# Reshaping a minibinder against a GAD-like domain

The target is a GAD-like domain-containing protein from an uncultured Oscillibacter species.

Target sequence: MDLFQSFQRECPAPAALCGKYASVLPPELLNVWRGYGFGTLLDGCLKIINPDEYQDLLWDTYALGDSAIPVFATAFAGLLTWEKGRYLRFVNYQSGTFEDVCAGLKFFWCDLADGVFNDRFLELAQYREAVQTLGPLDFDECFG

Starting binder: MSEEEEEEVYDIYRFLLFVLRNVRNAREIKRELRESGEESDEEIQEKLLQIVAKEVRETLKALQ

Folding the sequences together gives this model.
Amino acid sequence: MDLFQSFQRECPAPAALCGKYASVLPPELLNVWRGYGFGTLLDGCLKIINPDEYQDLLWDTYALGDSAIPVFATAFAGLLTWEKGRYLRFVNYQSGTFEDVCAGLKFFWCDLADGVFNDRFLELAQYREAVQTLGPLDFDECFG
Amino acid sequence: MSEEEEEEVYDIYRFLLFVLRNVRNAREIKRELRESGEESDEEIQEKLLQIVAKEVRETLKALQ
């Protein structure tokens, strides 16, 4: 399945913002920002977010260094952070847990498209049930 | 199933606004844990996130 066929844009990523992150985020993610912007995948279950909007939250609640950049948000109050220029970590603000997800975004996109994360940090089945019961989320909302 | 499974009932809330309200002391708690000097950054992270998550869960429970 074409993962970005279901992409819904919330807003464009301004060129200045792309420039701000050009030296610290992988080019593949910046190409997604330029081509698609910030918005949702998987019917709202995963969000491609503006790191500036989540950085203060991450800073206040994070002890694993100061290089982490929040690049995705999940429907259940989780953040995916880009770590040390090398890998993604999942931080869950409802369960109080964190885990390393994968090295690089190439593996992330492939595994996301193949459903590898559906029963992990996405909780996709629970997400779909919650949407049926409560309705869809706005971009700044989550279930909990 | 029992009424205790009502904890699986979801509500909708604003991620940043709600979480930020419940983490006001997080910077202070982080500082205190680091000053102890006995815990790794990973152990501090685990404790800090558990405190934040507990506040989030307690606030959500109170809204139901």

Every structure and effect here comes from comparing computed models, and none has been measured.

## Binder helix 1 and the start of helix 3

The first variant combines R14H and D41E. Binder R14, in helix 1, forms a salt bridge with target D140, while D41, in helix 3, grazes target A63 and L64. The predicted effect on binding is detrimental. Neither new residue holds a steady contact, and the binder shifts, taking its Y10 off target F76, A130 and F143. Histidine is shorter than arginine and mostly uncharged, so the lost bridge may contribute. The starting design remains the parent sequence, the best so far, on which each variant is built.

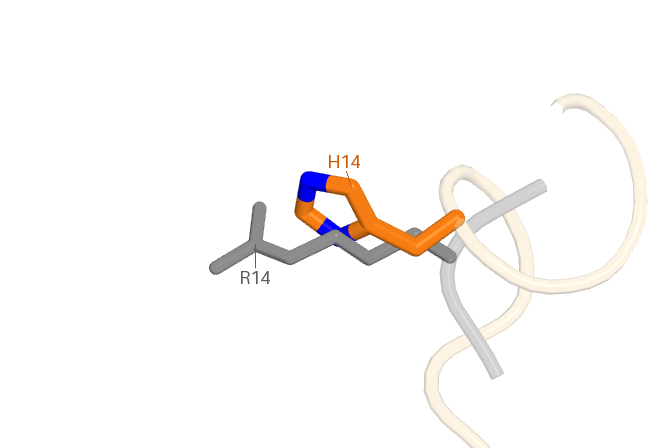
R14H, with the old binder laid onto the new pose and no target residue near enough to draw; close-ups show old side chains gray, new ones orange and target residues blue. Each close-up shows one of several predicted models, with close polar atoms joined by dashes; the text follows the consensus of the predictions, so the two can differ.

Next, D41A is paired with Q45M. Binder Q45 hydrogen-bonds to the backbone of target T61 and A63 and lies against Y62, L64 and F98, whereas D41 is peripheral. The computed verdict is strongly unfavorable. The binder cannot be placed with confidence. Methionine cannot reproduce glutamine's hydrogen bonds, a plausible but unproven cause.

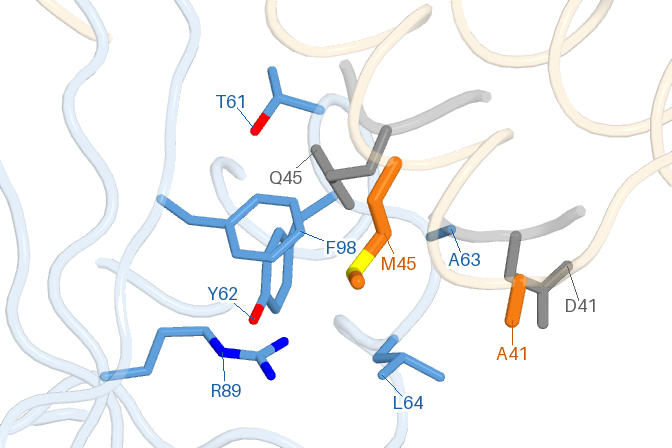
Q45M and D41A with target T61, Y62, A63, L64, R89 and F98.

I12E and Y13E put acids into helix 1. Binder I12 rests on target L134, L137, E141 and F143, and Y13 hydrogen-bonds to target Q94 and the C142 backbone. One would expect this variant to bind more weakly than the parent sequence. The pose moves, E12 loses steady contact and E13 touches only target L134. This largely hydrophobic patch probably accommodates charge poorly.

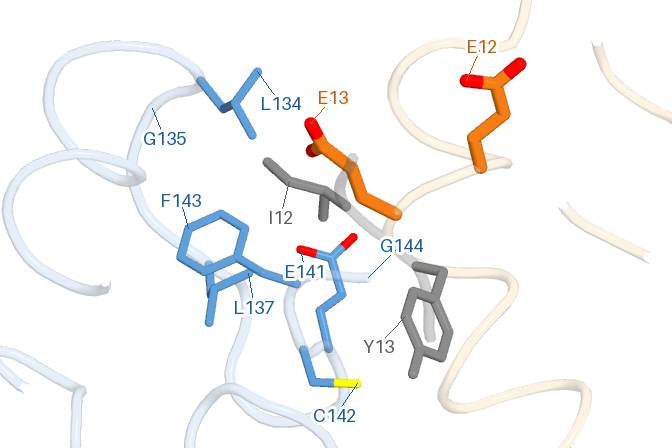
Y13E and I12E with target L134, L137 and E141 through G144.

## The connecting loop and the helix faces

V23I enlarges a binder loop residue that brushes target L57 and T61. The modelled hold on the target is about unchanged. Isoleucine makes the same faint contacts, suggesting that its extra carbon finds little to fill. The parent sequence keeps valine.

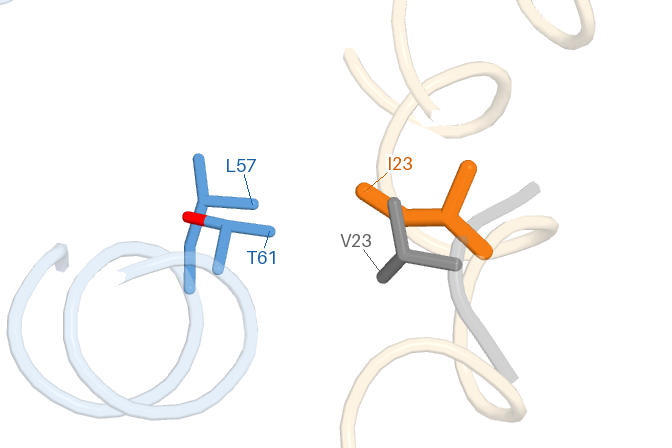
V23I with target L57 and T61.

A26L and A53V enlarge two binder alanines. A26, in helix 2, lightly touches target D60 and T61, and A53, in helix 3, sits against target Q94 and S95. The result is a predicted loss of affinity. L26 remains marginal, V53 meets target Y93 and Q94, and binder Y13 loses its hydrogen bond to Q94. The branched valine may be nudging its neighbors out of place.

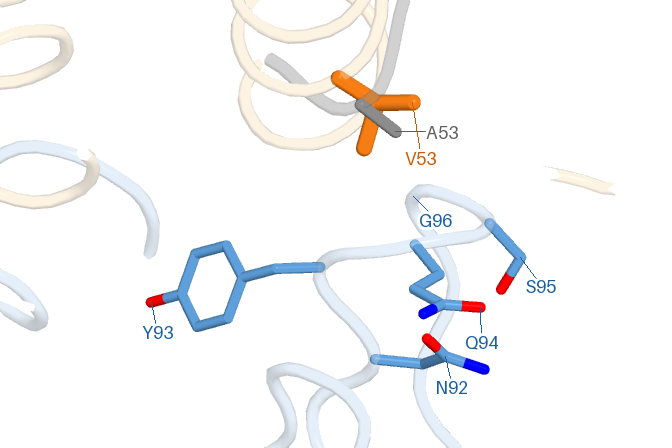
A53V with target N92 through G96.

Y13K comes with L16I. Binder Y13 lies along target Q94 and C142 through G144, while L16 contacts target E53, Y54 and L57. In a word, the prediction is worse. The binder slides, K13 forms a salt bridge with target E53, and I16 meets L57 and Y93. Binder D11 loses its backbone bond to target G144, so the new contacts apparently fail to repay the old.

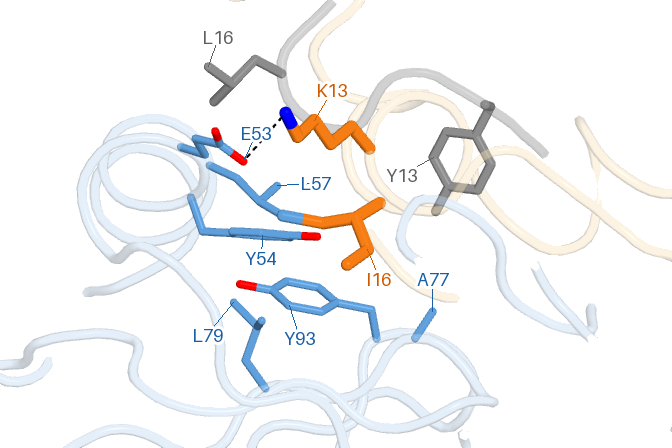
Y13K and L16I with target E53, Y54, L57, A77, L79 and Y93, the old binder laid onto the new pose.

R24K changes a binder loop residue with no steady target contact. Its computed effect on binding is detrimental. Lysine makes no lasting contact either, yet the pose shifts. Local contacts do not explain this result.

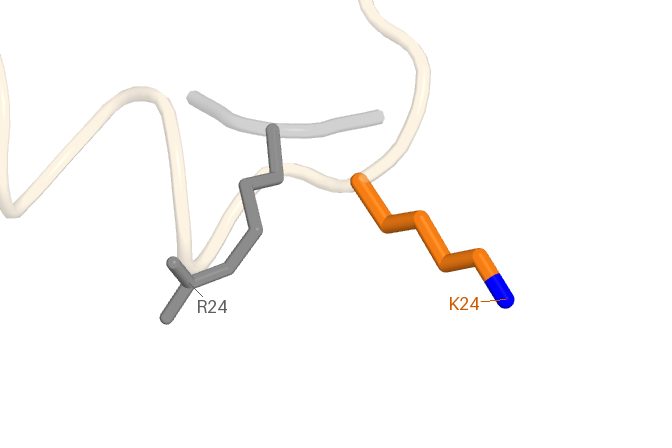
R24K, with no target residue close enough to draw.

A53S and R57L both lie in helix 3, where binder A53 touches target Q94 and S95, and R57 hydrogen-bonds to the Q94 backbone. The predicted verdict is unfavorable. S53 keeps alanine's neighbors, but L57 only skims target Q94. Leucine's side chain cannot donate a hydrogen bond, which may account for some of the loss.

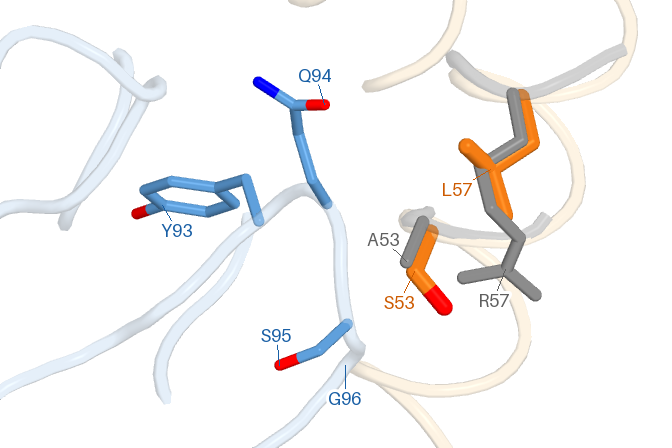
A53S and R57L with target Y93 through G96.

R27I is combined with E42D. Binder R27, in helix 2, forms a salt bridge with target D60, and E42, in helix 3, grazes target L64 and F98. This variant is expected to bind far more weakly than the parent sequence. No reliable pose emerges. Removing the charge that complements D60 is the likelier cause, though the shorter acid cannot be cleared.

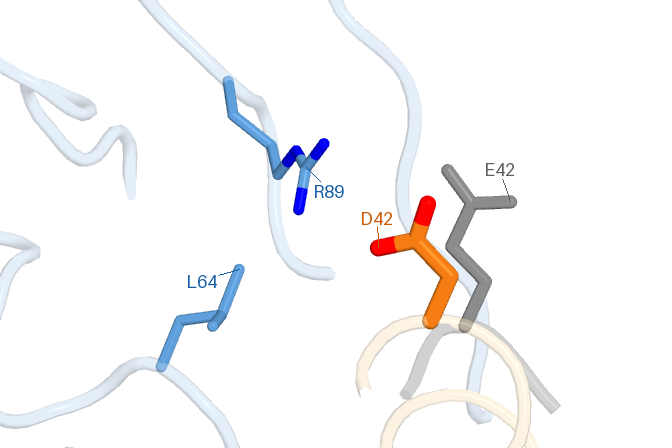
E42D with target L64 and R89.

## The binder strand and neighboring helices

D11N alters the binder's short strand, where D11 pairs backbone to backbone with target G144. The modelled hold on the target tightens. N11 keeps that pairing and adds a hydrogen bond to the G144 backbone. An amide can donate a bond that aspartate cannot, which probably explains the gain. This variant becomes the parent sequence.

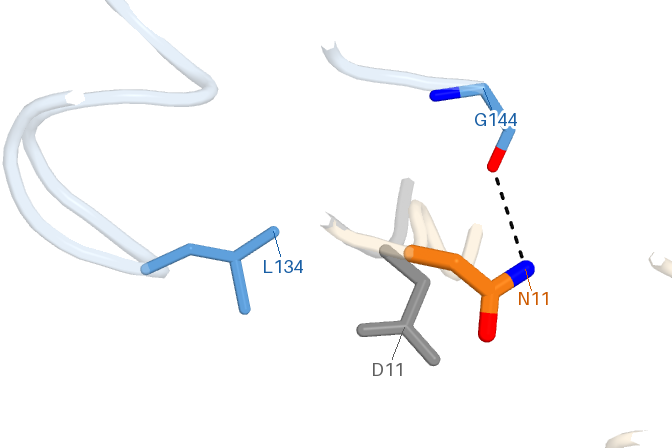
D11N with target L134 and G144.

Y13K now accompanies A53M. Binder Y13 still lies along target Q94 and C142 through G144, and A53 against target Q94 and S95. Predicted affinity falls steeply. The model finds no convincing placement. Methionine may be too large for alanine's niche, but the changes cannot be separated.

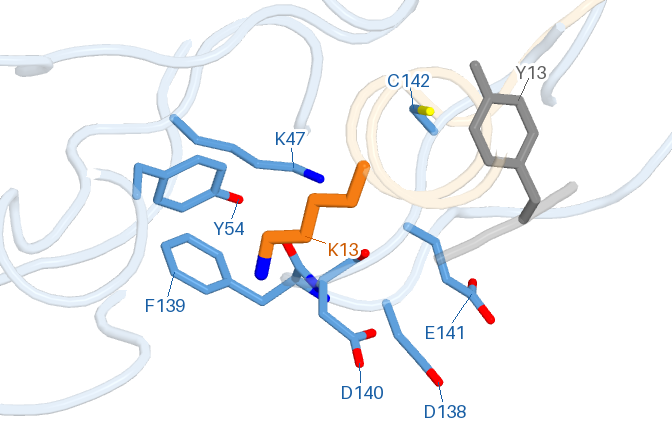
Y13K with target K47, Y54 and D138 through C142, the variant laid onto the earlier design's pose.

The next variant pairs Y13K with A26L, replacing the same tyrosine and the binder alanine that skims target D60 and T61. Summed up in a word, the prediction is better. The binder shifts so that K13 forms a salt bridge with target E53 and touches Y54 and L57, while L26 settles against target T61. The strand slips along the target: binder E8 takes over the G144 pairing from N11, and V9 reaches target L137.

Both changes have appeared in losing variants with other partners, so their value seems to depend on context, and neither earns the credit alone. Both enter the parent sequence.

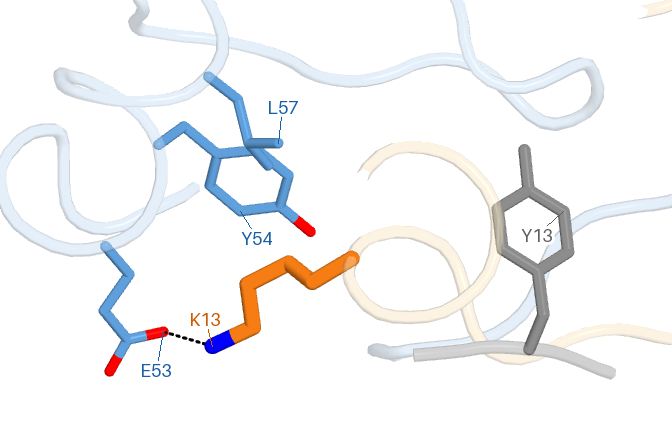
Y13K with target E53, Y54 and L57, the old binder laid onto the new pose.

E7I and L20R follow. In this pose, binder E7, just before the strand, hydrogen-bonds to target Q126, and L20, in helix 1, touches target L57 and T61. The predicted effect on binding is favorable. I7 lies against target F143, while R20 retains the L57 contact and forms a salt bridge with target D60. A hydrophobic side chain meets a ring and a base meets an acid, so either could help. Both are carried forward.

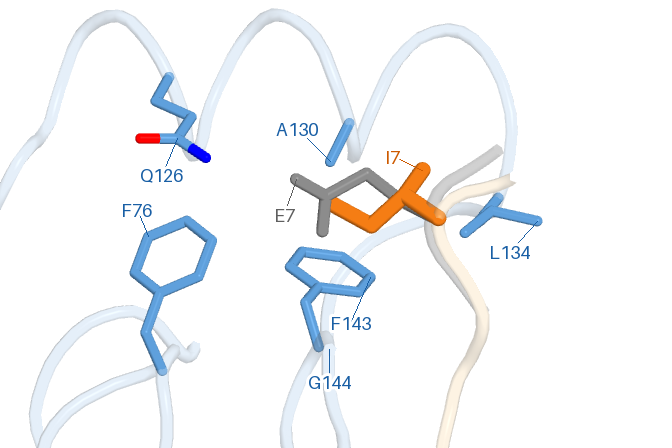
E7I with target F76, Q126, A130, L134, F143 and G144.

## Binder helices 1 and 3 and the strand edge

R20K is tested with A53L. Binder R20 touches target L57 and pairs with D60, and A53 rests on target S95. The computed verdict is strongly unfavorable. K20 preserves arginine's contacts, and L53 spreads across target Q94, S95 and G96, but binder Q50 loses its hydrogen bond to the S95 backbone. Crowding at position 53 would fit the earlier losses, although that position is never changed alone.

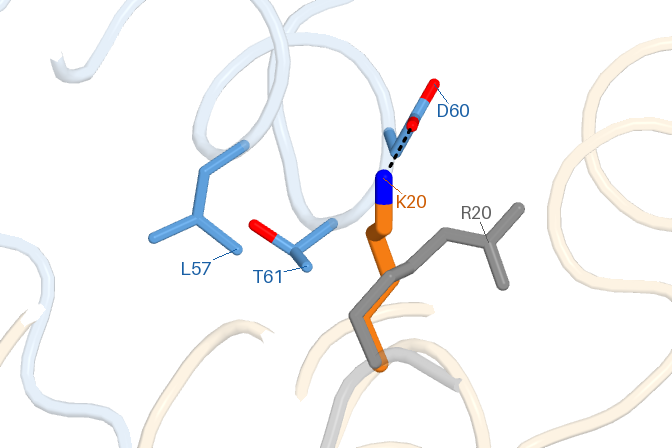
R20K with target L57, D60 and T61.

L16F joins R57T. Binder L16 nestles among target L57, A77 and Y93, and R57 bonds to the target's Q94 backbone. One would expect much weaker binding than with the parent sequence. F16 adds target Y54 to its neighbors, but T57 makes no steady contact. As with R57L, losing arginine's long reach may be costly, and the larger ring could also disturb the fit.

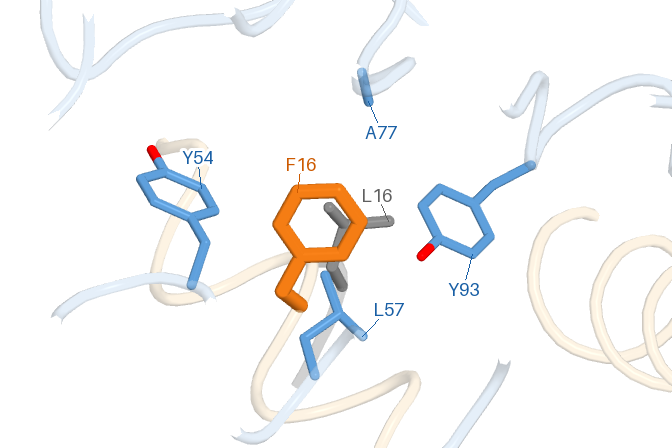
L16F with target Y54, L57, A77 and Y93.

E46P replaces a helix 3 residue that leans on target F98. The binder's predicted hold loosens sharply. Proline still touches F98, but elsewhere binder N11 loses a hydrogen bond to target D140 and binder K30 rearranges its contacts. Proline lacks the backbone hydrogen that a helix needs, so distortion of helix 3 is a likely reason.

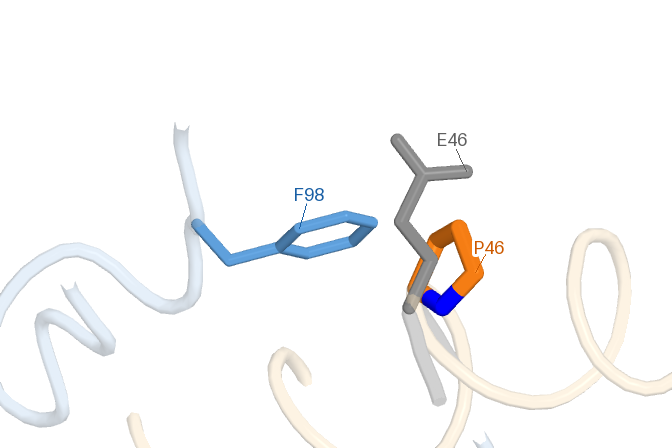
E46P with target F98.

E8W and V9W put large rings on the strand. Binder E8 pairs with the backbone of target G144, and V9 sits among target L134, L137, E141 and F143. The outcome is a large predicted loss of affinity. W8 has no steady contact, W9 meets only target Q126 and L134, and binder K13 loses its salt bridge to target E53. The rings are probably too bulky for the strand to stay seated.

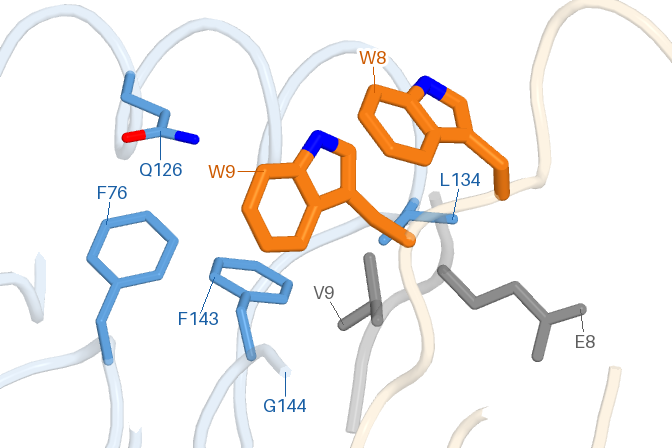
V9W and E8W with target F76, Q126, L134, F143 and G144, the old binder laid onto the new pose.

## The assembled interface

The best design carries E7I, D11N, Y13K, L20R and A26L. It has a confidently modelled interface and is predicted to bind far better than the starting binder.

Final binder: MSEEEEIEVYNIKRFLLFVRRNVRNLREIKRELRESGEESDEEIQEKLLQIVAKEVRETLKALQ

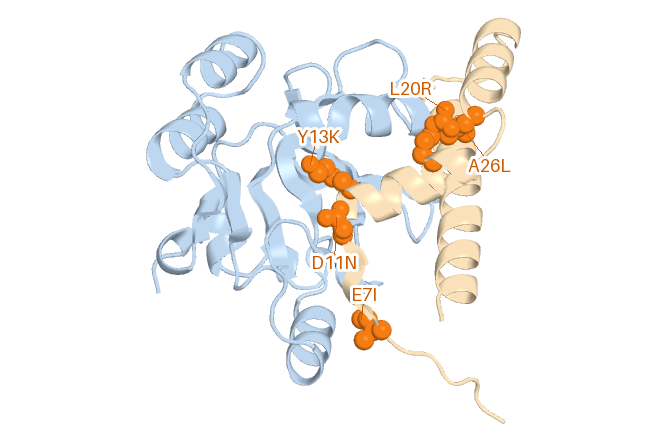
The final complex, with the target pale blue, the binder pale orange and side chains that differ from the start as orange spheres.

The predictions favor a binder strand that pairs with the target backbone at C142 and G144, through binder Y10 and E8. Beside it, moderately sized hydrophobic residues at binder positions 7 and 9 cover target F143 and the L134 and L137 patch. Binder N11 offers an amide to target D140.

Along the helices, the models favor positive charges facing target acids: binder K13 at E53, and binder R20 and R27 at D60. Aliphatic residues fill the space between, with binder I12 and L16 near target A77, L26 on target T61, and L49 against target V91, Y93 and F98. Binder Q45 stays beside target Y62 and L64, while binder Q50 and R57 donate hydrogen bonds to the target backbone from Q94 to G96.

The predictions argue against proline at binder position 46. More tentatively, because these changes come in pairs, they also disfavor tryptophans at 8 and 9, acids at 12 and 13, anything larger than alanine at 53, and giving up R27, Q45 or R57.